Designing a minibinder for a Fusarium oxysporum inhibitor I9 domain

The target, an inhibitor I9 domain-containing protein from Fusarium oxysporum: MDATKQIHLIAEGNNRPSSRQNLCVFIRLKAGAPARAHSSYAIRTLIQEKLSAVSNKIRQVFQARSGWAVLTADSETGDFLVEKQAEWAAELGATTVETNK

The starting design, a 78-residue minibinder: SMTVEEIFEEFRRAVESLPSDSTYDIYLQRIPDEDDLYVLVQLFRENPDGSEEYYGPIFAELSAEDADELEALLRQLQ

The predicted pose of the binder on its target:
Amino acid sequence: MDATKQIHLIAEGNNRPSSRQNLCVFIRLKAGAPARAHSSYAIRTLIQEKLSAVSNKIRQVFQARSGWAVLTADSETGDFLVEKQAEWAAELGATTVETNK
Amino acid sequence: SMTVEEIFEEFRRAVESLPSDSTYDIYLQRIPDEDDLYVLVQLFRENPDGSEEYYGPIFAELSAEDADELEALLRQLQ
């Protein structure tokens, strides 16, 4: 009898189509910008308060060297965040908001 | 900042702790930003009804070489 766990590694680039591919939206900040000292929760909360349509569509927010990386539930949400950046990004002091493609 | 070895050990231990009668998927995504590279690694458990449960994610900055090494290590779990 085999001890059977079936492990499947799925290794994909972010430009490759996939039903499970999540896009990151990068919020770029100047060095020393106050938003660099926020918590991930504060970043998520601000975005959701400004854009109610993305409630439950932000999976996680990570610290990145350029500022913050926002993991979205799907590519449509990522594109929406970029499209609507005028509504939320200035409050974080973002210099640039864009997907990594 | 996590190293390749730390990320691999995290997922190796997670896999070892799961029931042996289950199917698991590990997703590794490479996410470039300017000159930086991040990896996003997630462990999924497929329930008998076809639904999935998420574990993780881990988000870490790695070189391209380290991301390739991580992928090779994760393939050894298959």

The site spans the target's strand from Q6 to A11, a hydrophobic patch formed by F26, F62, A69 and L71, and the arginines R20, R28, R59 and R65. The binder meets it with three strands, two helices and connecting loops. Every structure and outcome here is computed, and none rests on a binding measurement. Each mutant is made from, and compared with, the current lead, which is initially the starting design.

1. D33S lowers predicted affinity. In a binder loop, D33 lies against the target's F26, forms a salt bridge with R28 and hydrogen-bonds to S66. Serine keeps the F26 contact but offers R28 only a hydrogen bond and loses S66. Giving up a charged partner for the arginine probably accounts for the cost.

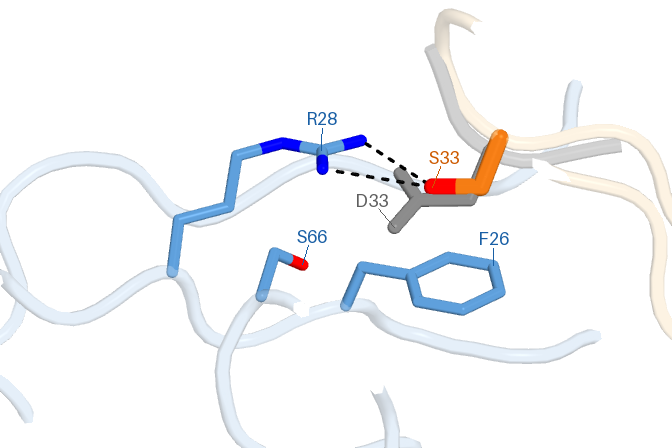
D33S beside target F26, R28 and S66, with the old side chain gray, the new one orange and target residues blue. The close-ups each come from a single predicted structure, whose polar contacts are dashed; the description keeps to bonds found in a majority of the models.

2. Y38L is predicted to impair binding. From the binder's second strand, tyrosine rests on target F26 and A64 and hydrogen-bonds to the backbone of R65. Leucine reaches F26 and F62 but has no hydroxyl for that bond, and binder E34 loses its salt bridge to target R28. The position seems to benefit from a ring with a polar tip.

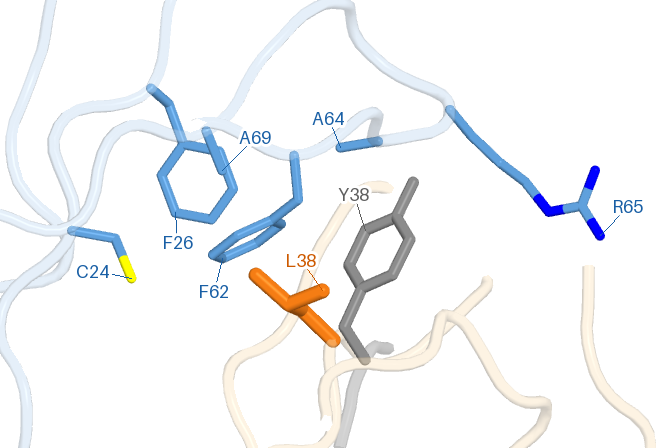
Y38L among target C24, F26, F62, A64, R65 and A69.

3. With E16L, predicted affinity is essentially unchanged. The glutamate, in the binder's first helix, only grazes target K5. Leucine bonds to K5 through its backbone, which needs no particular side chain, while binder D25 loses its salt bridge to target R20. The lead keeps E16.

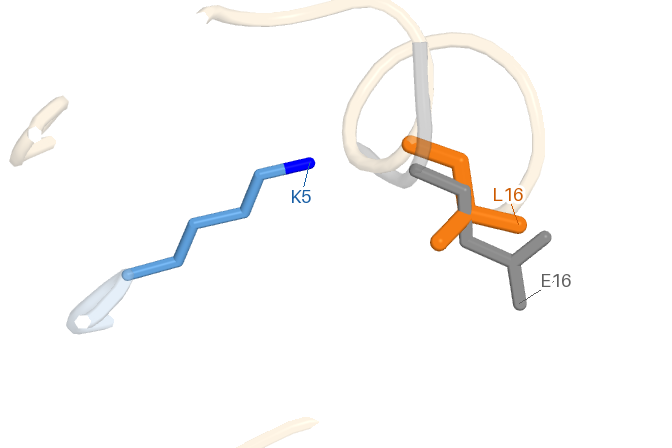
E16L near target K5.

4. S20V also leaves predicted affinity about level, and is not retained. This binder loop serine brushes target T4 and K5, whereas valine makes no lasting contact. The backbone bond from binder V15 to target K5 disappears too, suggesting that this edge tolerates some loosening.

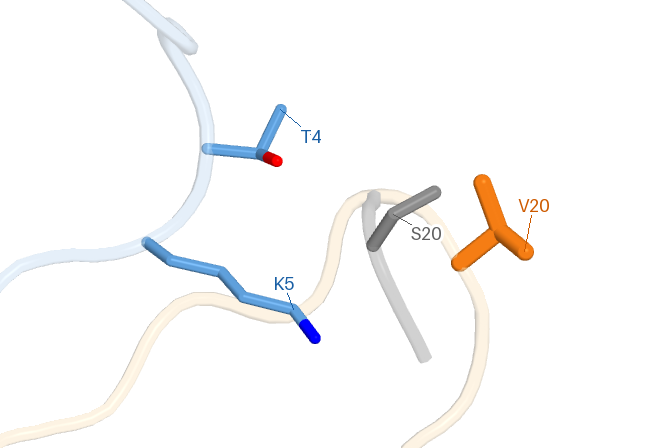
S20V near target T4 and K5.

5. For L28P, predicted affinity is far lower. The leucine, in the binder's first strand, has only slight contact with target L9 and I10, yet the mutant cannot be placed reliably on the target. Proline lacks an amide hydrogen and restricts the backbone, so it probably disrupts the strand that runs alongside the target's own.

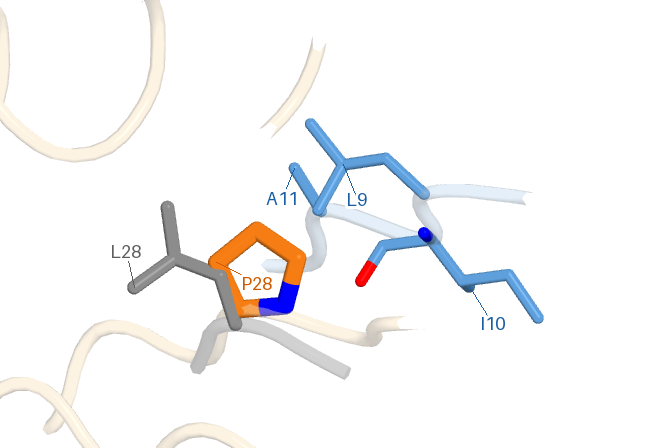
L28P, laid onto the earlier design's pose, with target L9, I10 and A11.

6. L18A is predicted to improve binding, and the mutant becomes the current lead. Both residues at this binder loop position hydrogen-bond to target K5 through the backbone. The gains lie elsewhere, with binder Q29 meeting target Q21 and binder F59 meeting target F26. A smaller side chain may let the binder settle better, although the local contacts do not show how.

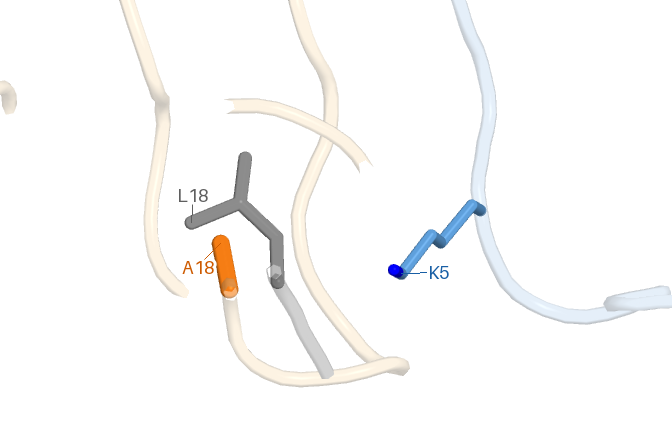
L18A next to target K5.

7. Predicted affinity decreases with E46R. Neither side chain at this position in the binder's second strand makes sustained contact with the target, so direct contacts do not explain the result. Added positive charge might be unfavorable near an arginine-rich site, but that is conjecture.

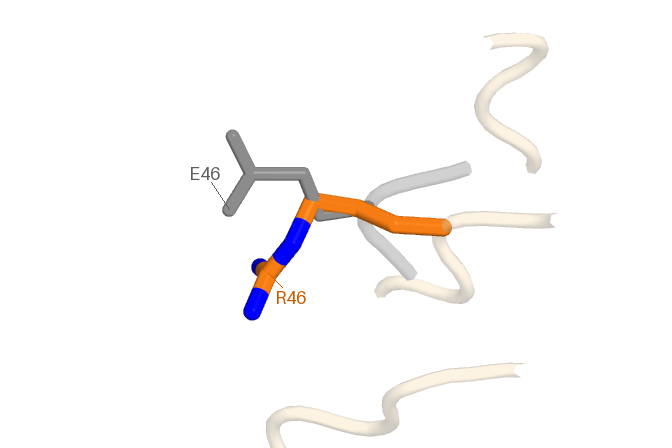
E46R, with no target residue close enough to be drawn.

8. Y27T/Q29E/F59E sharply lowers predicted affinity, and the binder shifts position. In its first strand, T27 keeps target I10 but loses R20 and Q21, while E29 trades Q21 and N22 for salt bridges to target R20 and R59. In its third strand, E59 retains only F62 of the target's F26, F62 and A69. A charge on that hydrophobic patch is a plausible liability, though the three effects cannot be separated.

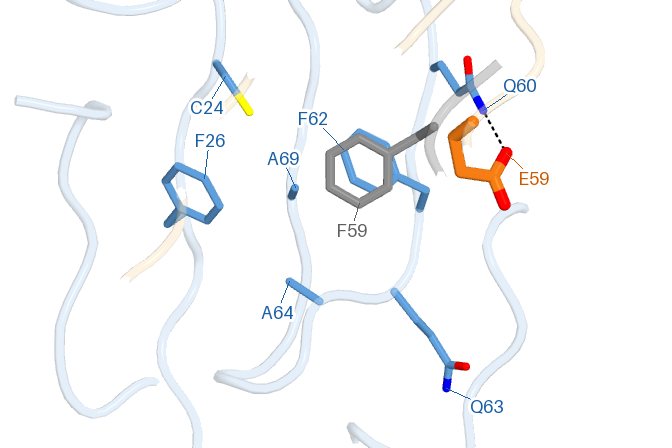
F59E with target C24, F26, Q60, F62, Q63, A64 and A69.

9. F44Y/F59M/E71K is predicted to impair binding severely. Binder Y44, in the second strand, adds a hydrogen bond to its contact with target R20. Binder M59 leaves target F26 and A69 for Q60 and L71, keeping F62, and K71 in the second helix largely loses the glutamate's contact with target A11. Binder Q29 also lets go of target Q21 and N22. No one replacement can be blamed.

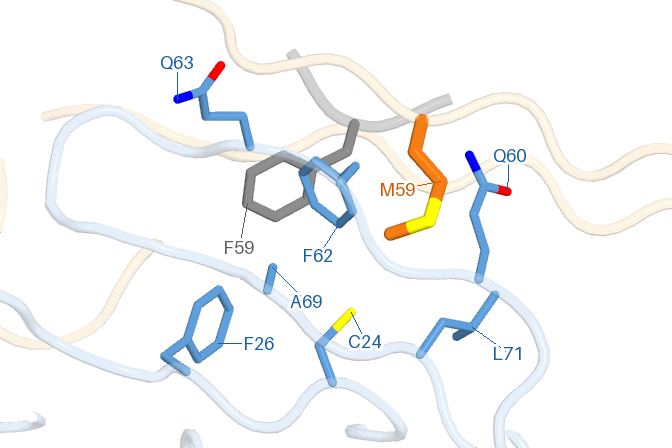
F59M with target C24, F26, Q60, F62, Q63, A69 and L71.

10. Predicted affinity is lower for Q42M. From the binder's second strand, glutamine hydrogen-bonds to target R59 and the backbone of target R20. Methionine is similar in size but makes neither bond and merely skims target N22. The polar amide appears to be what suits this spot.

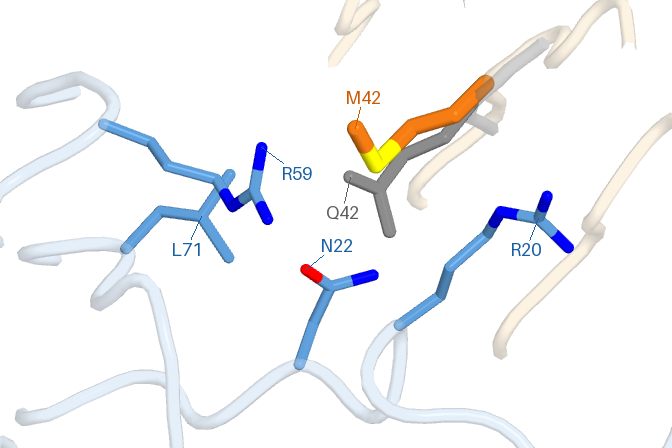
Q42M among target R20, N22, R59 and L71.

11. V15P/P19V/Q29M brings a large decrease in predicted affinity, with no dependable model of the complex. In the lead, binder V15 touches target I7 and bonds to K5 through its backbone, P19 grazes K5, and Q29 engages target Q21 and N22. Proline could distort the first helix, and methionine lacks glutamine's hydrogen-bonding amide, but their shares of the loss are unknown.

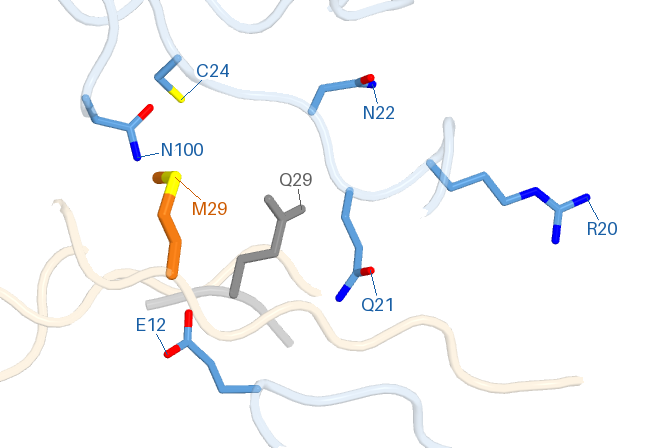
Q29M, laid onto the earlier design's pose, with target E12, R20, Q21, N22, C24 and N100.

12. With I26L/E52R/L74M, predicted affinity is much lower and the binder moves. Binder I26 pairs its backbone with target H8 and I10 and rests against L9, whereas leucine hardly reaches that strand. In the third strand, R52 forfeits the glutamate's salt bridge to target R20, and in the second helix M74 contacts target I7 instead of L9. Lost strand pairing and charge reversal could both contribute.

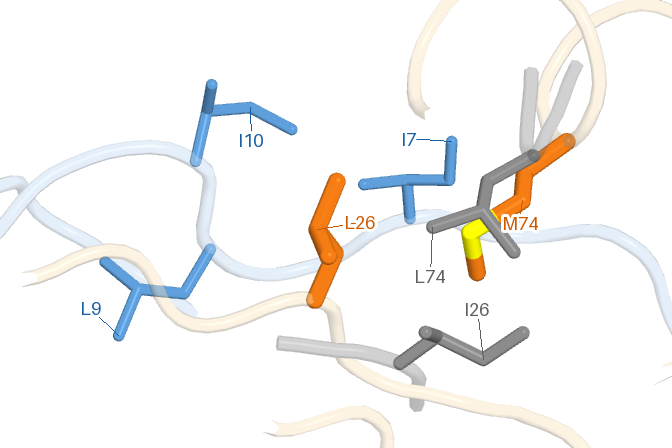
I26L and L74M with target I7, L9 and I10, the old binder laid onto the new pose.

13. P19V/I26M/F59I decreases predicted affinity. Binder V19 stays as marginal to target K5 as the proline, and M26 preserves the backbone pairing while contacting target I7 and L9. Binder I59 exchanges target F26 and A69 for Q60 and L71. Losing the aromatic ring is a reasonable suspect, but it is not tested alone.

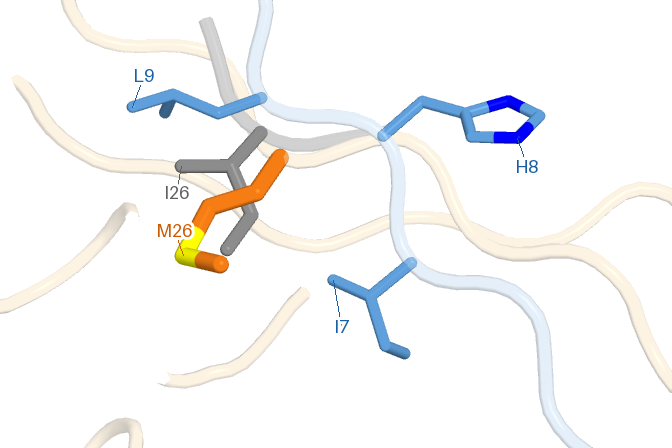
I26M beside target I7, H8 and L9.

14. S20D/Y27V/P57G increases predicted affinity, and all three replacements join the current lead. Binder D20 moves its backbone bond from target K5 to T4. V27 keeps target R20 while releasing I10 and Q21, and G57, in the third strand, swaps proline's contacts with target Q60, F62 and L71 for a backbone bond to Q60. Binder R30 gains a backbone bond to target E12, although binder D33 now sits near the like-charged target E98. Less bulk may allow a closer backbone fit, but the credit belongs to the set.

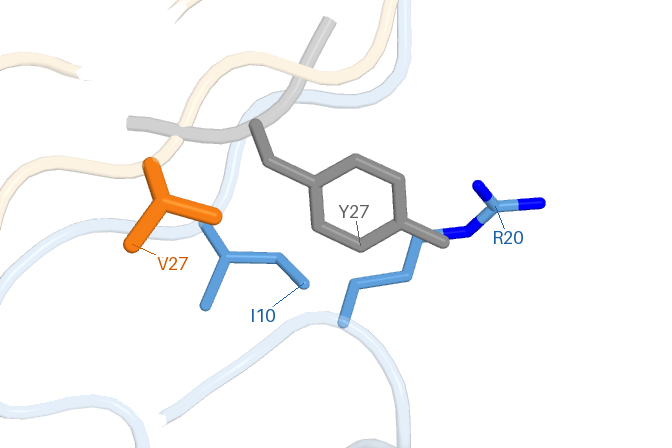
Y27V with target I10 and R20, the old binder laid onto the new pose.

15. Q29L is predicted to impair binding. Binder Q29 lies against target Q21 and hydrogen-bonds to both the backbone and side chain of N22. Leucine only brushes target E12 and R20, and binder R30 loses its bond to E12. This lone replacement supports a role for the amide, which the earlier glutamate and methionine also lack.

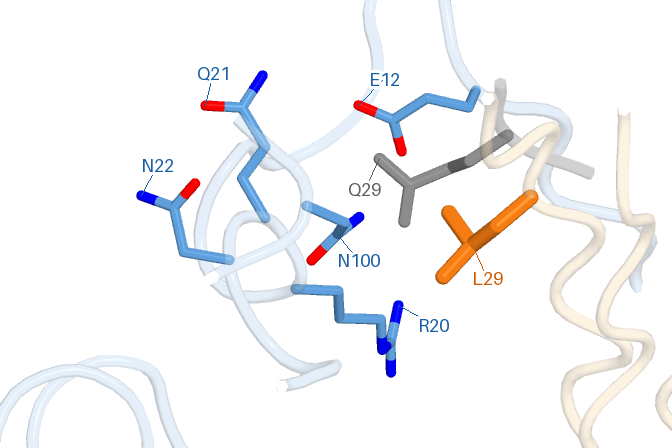
Q29L among target E12, R20, Q21, N22 and N100.

16. For L37R/F59M/R75K, predicted affinity is lower. Binder position 37, in the second strand, stays clear of the target, and K75 in the second helix touches target L9 as the arginine does. Binder M59 keeps target F62 and A69 but loses F26 and A64. Every substitute for F59 has lost the F26 contact, though always in the company of other replacements.

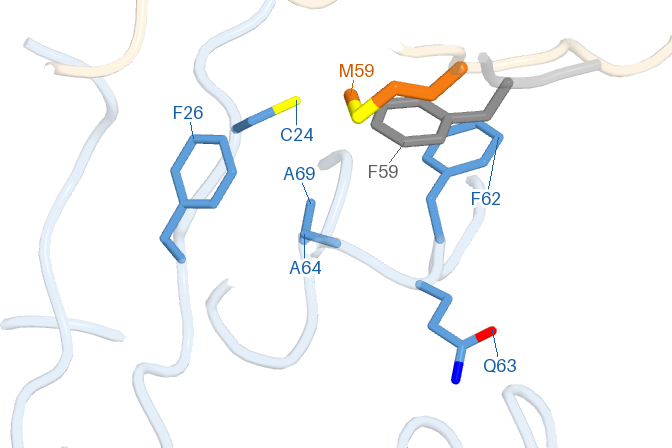
F59M with target C24, F26, F62, Q63, A64 and A69.

17. Predicted affinity decreases with S22K. Serine and lysine at this binder loop position both pair with the backbone of target Q6. Farther along, however, binder L28 and R30 lose their backbone bonds to target E12. That may explain the decline, although the link to the lysine is unclear.

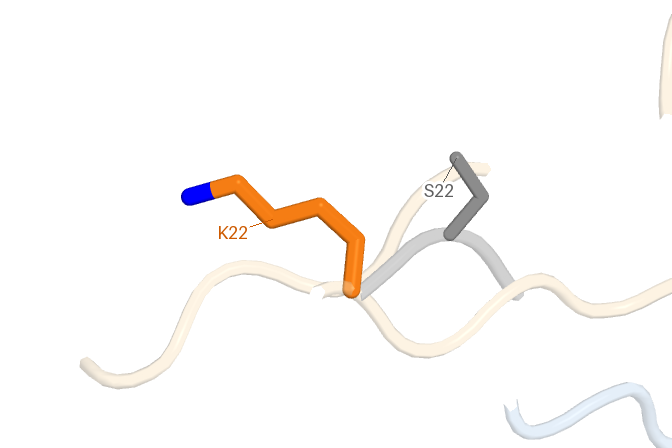
S22K, the old binder laid onto the new pose, with no target residue close enough to be drawn.

18. A18F lowers predicted affinity. Binder A18 now scarcely meets target K5, while phenylalanine rests against it and bonds to it through the backbone. Despite that gain, binder L28 and R30 again lose target E12. Alanine outperforms both leucine and phenylalanine here, suggesting that bulk interferes with the wider fit.

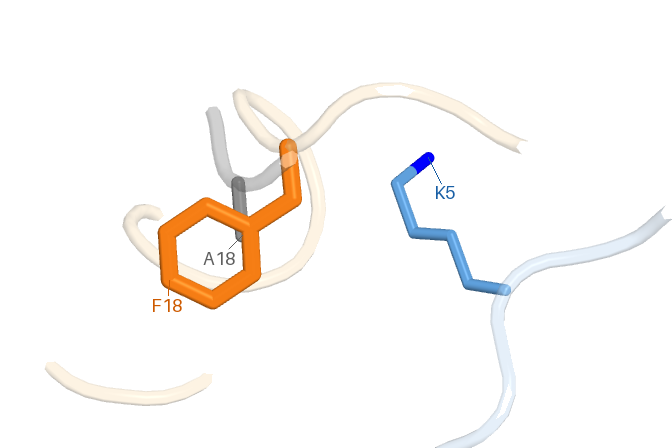
A18F near target K5, the old binder laid onto the new pose.

19. I26E leaves predicted affinity about the same, and the lead keeps isoleucine. Glutamate gives up the contacts with target I7 and L9 and the backbone pairing with H8 and I10. The binder shifts so that its Y24 pairs with target I10 instead of Q6 and lies against L9. This altered register may compensate, so the result does not show that a charge fits the original arrangement.

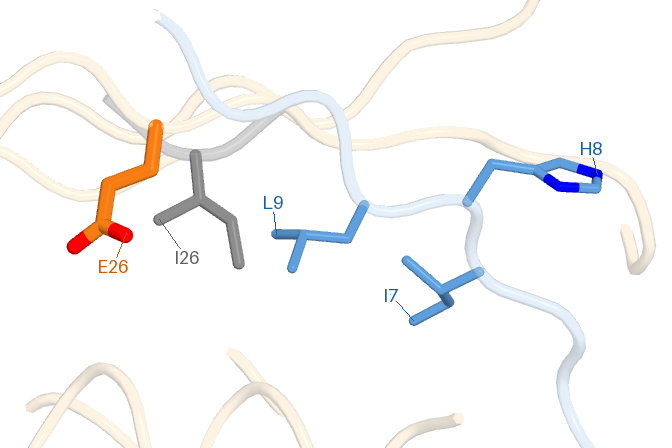
I26E beside target I7, H8 and L9.

The best design is mutant 14, carrying L18A/S20D/Y27V/P57G. Its predicted affinity is far higher than that of the start, and its interface is modelled with confidence.

The final sequence: SMTVEEIFEEFRRAVESAPDDSTYDIVLQRIPDEDDLYVLVQLFRENPDGSEEYYGGIFAELSAEDADELEALLRQLQ

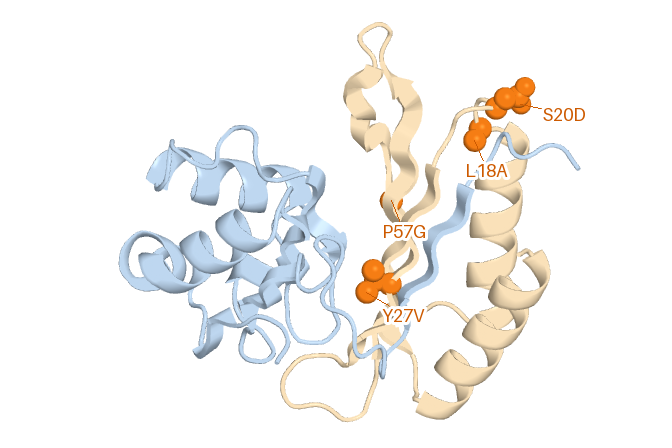
The final complex, with the target pale blue, the binder pale orange and side chains that differ from the start as orange spheres.

The predictions favor a binder that pairs with the target's strand from Q6 to E12, using the backbone at binder positions 22, 24, 26, 28 and 30. Nonpolar surfaces from binder Y24, I26 and L74 cover target I7 and L9. On the target's hydrophobic patch, they favor tyrosine at binder position 38 and, less certainly, phenylalanine at 59, supported by binder I31, P32 and L40.

Around the patch, polar partners are preferred: glutamine at binder positions 29 and 42 for target N22 and R59, and acidic binder residues D25, E34, D36 and E61 for target R20, R28 and R65. Binder D33 is preferred over serine in the starting design, though it later loses its salt bridge. Alanine is favored at binder position 18, while D20, V27 and G57 are supported only as a group.

The predictions argue against proline at binder position 28, bulk at 18, nonpolar substitutes for the two glutamines, and positive charge at 22 or 46. A new local contact is of little use if the wider fit between the strands suffers.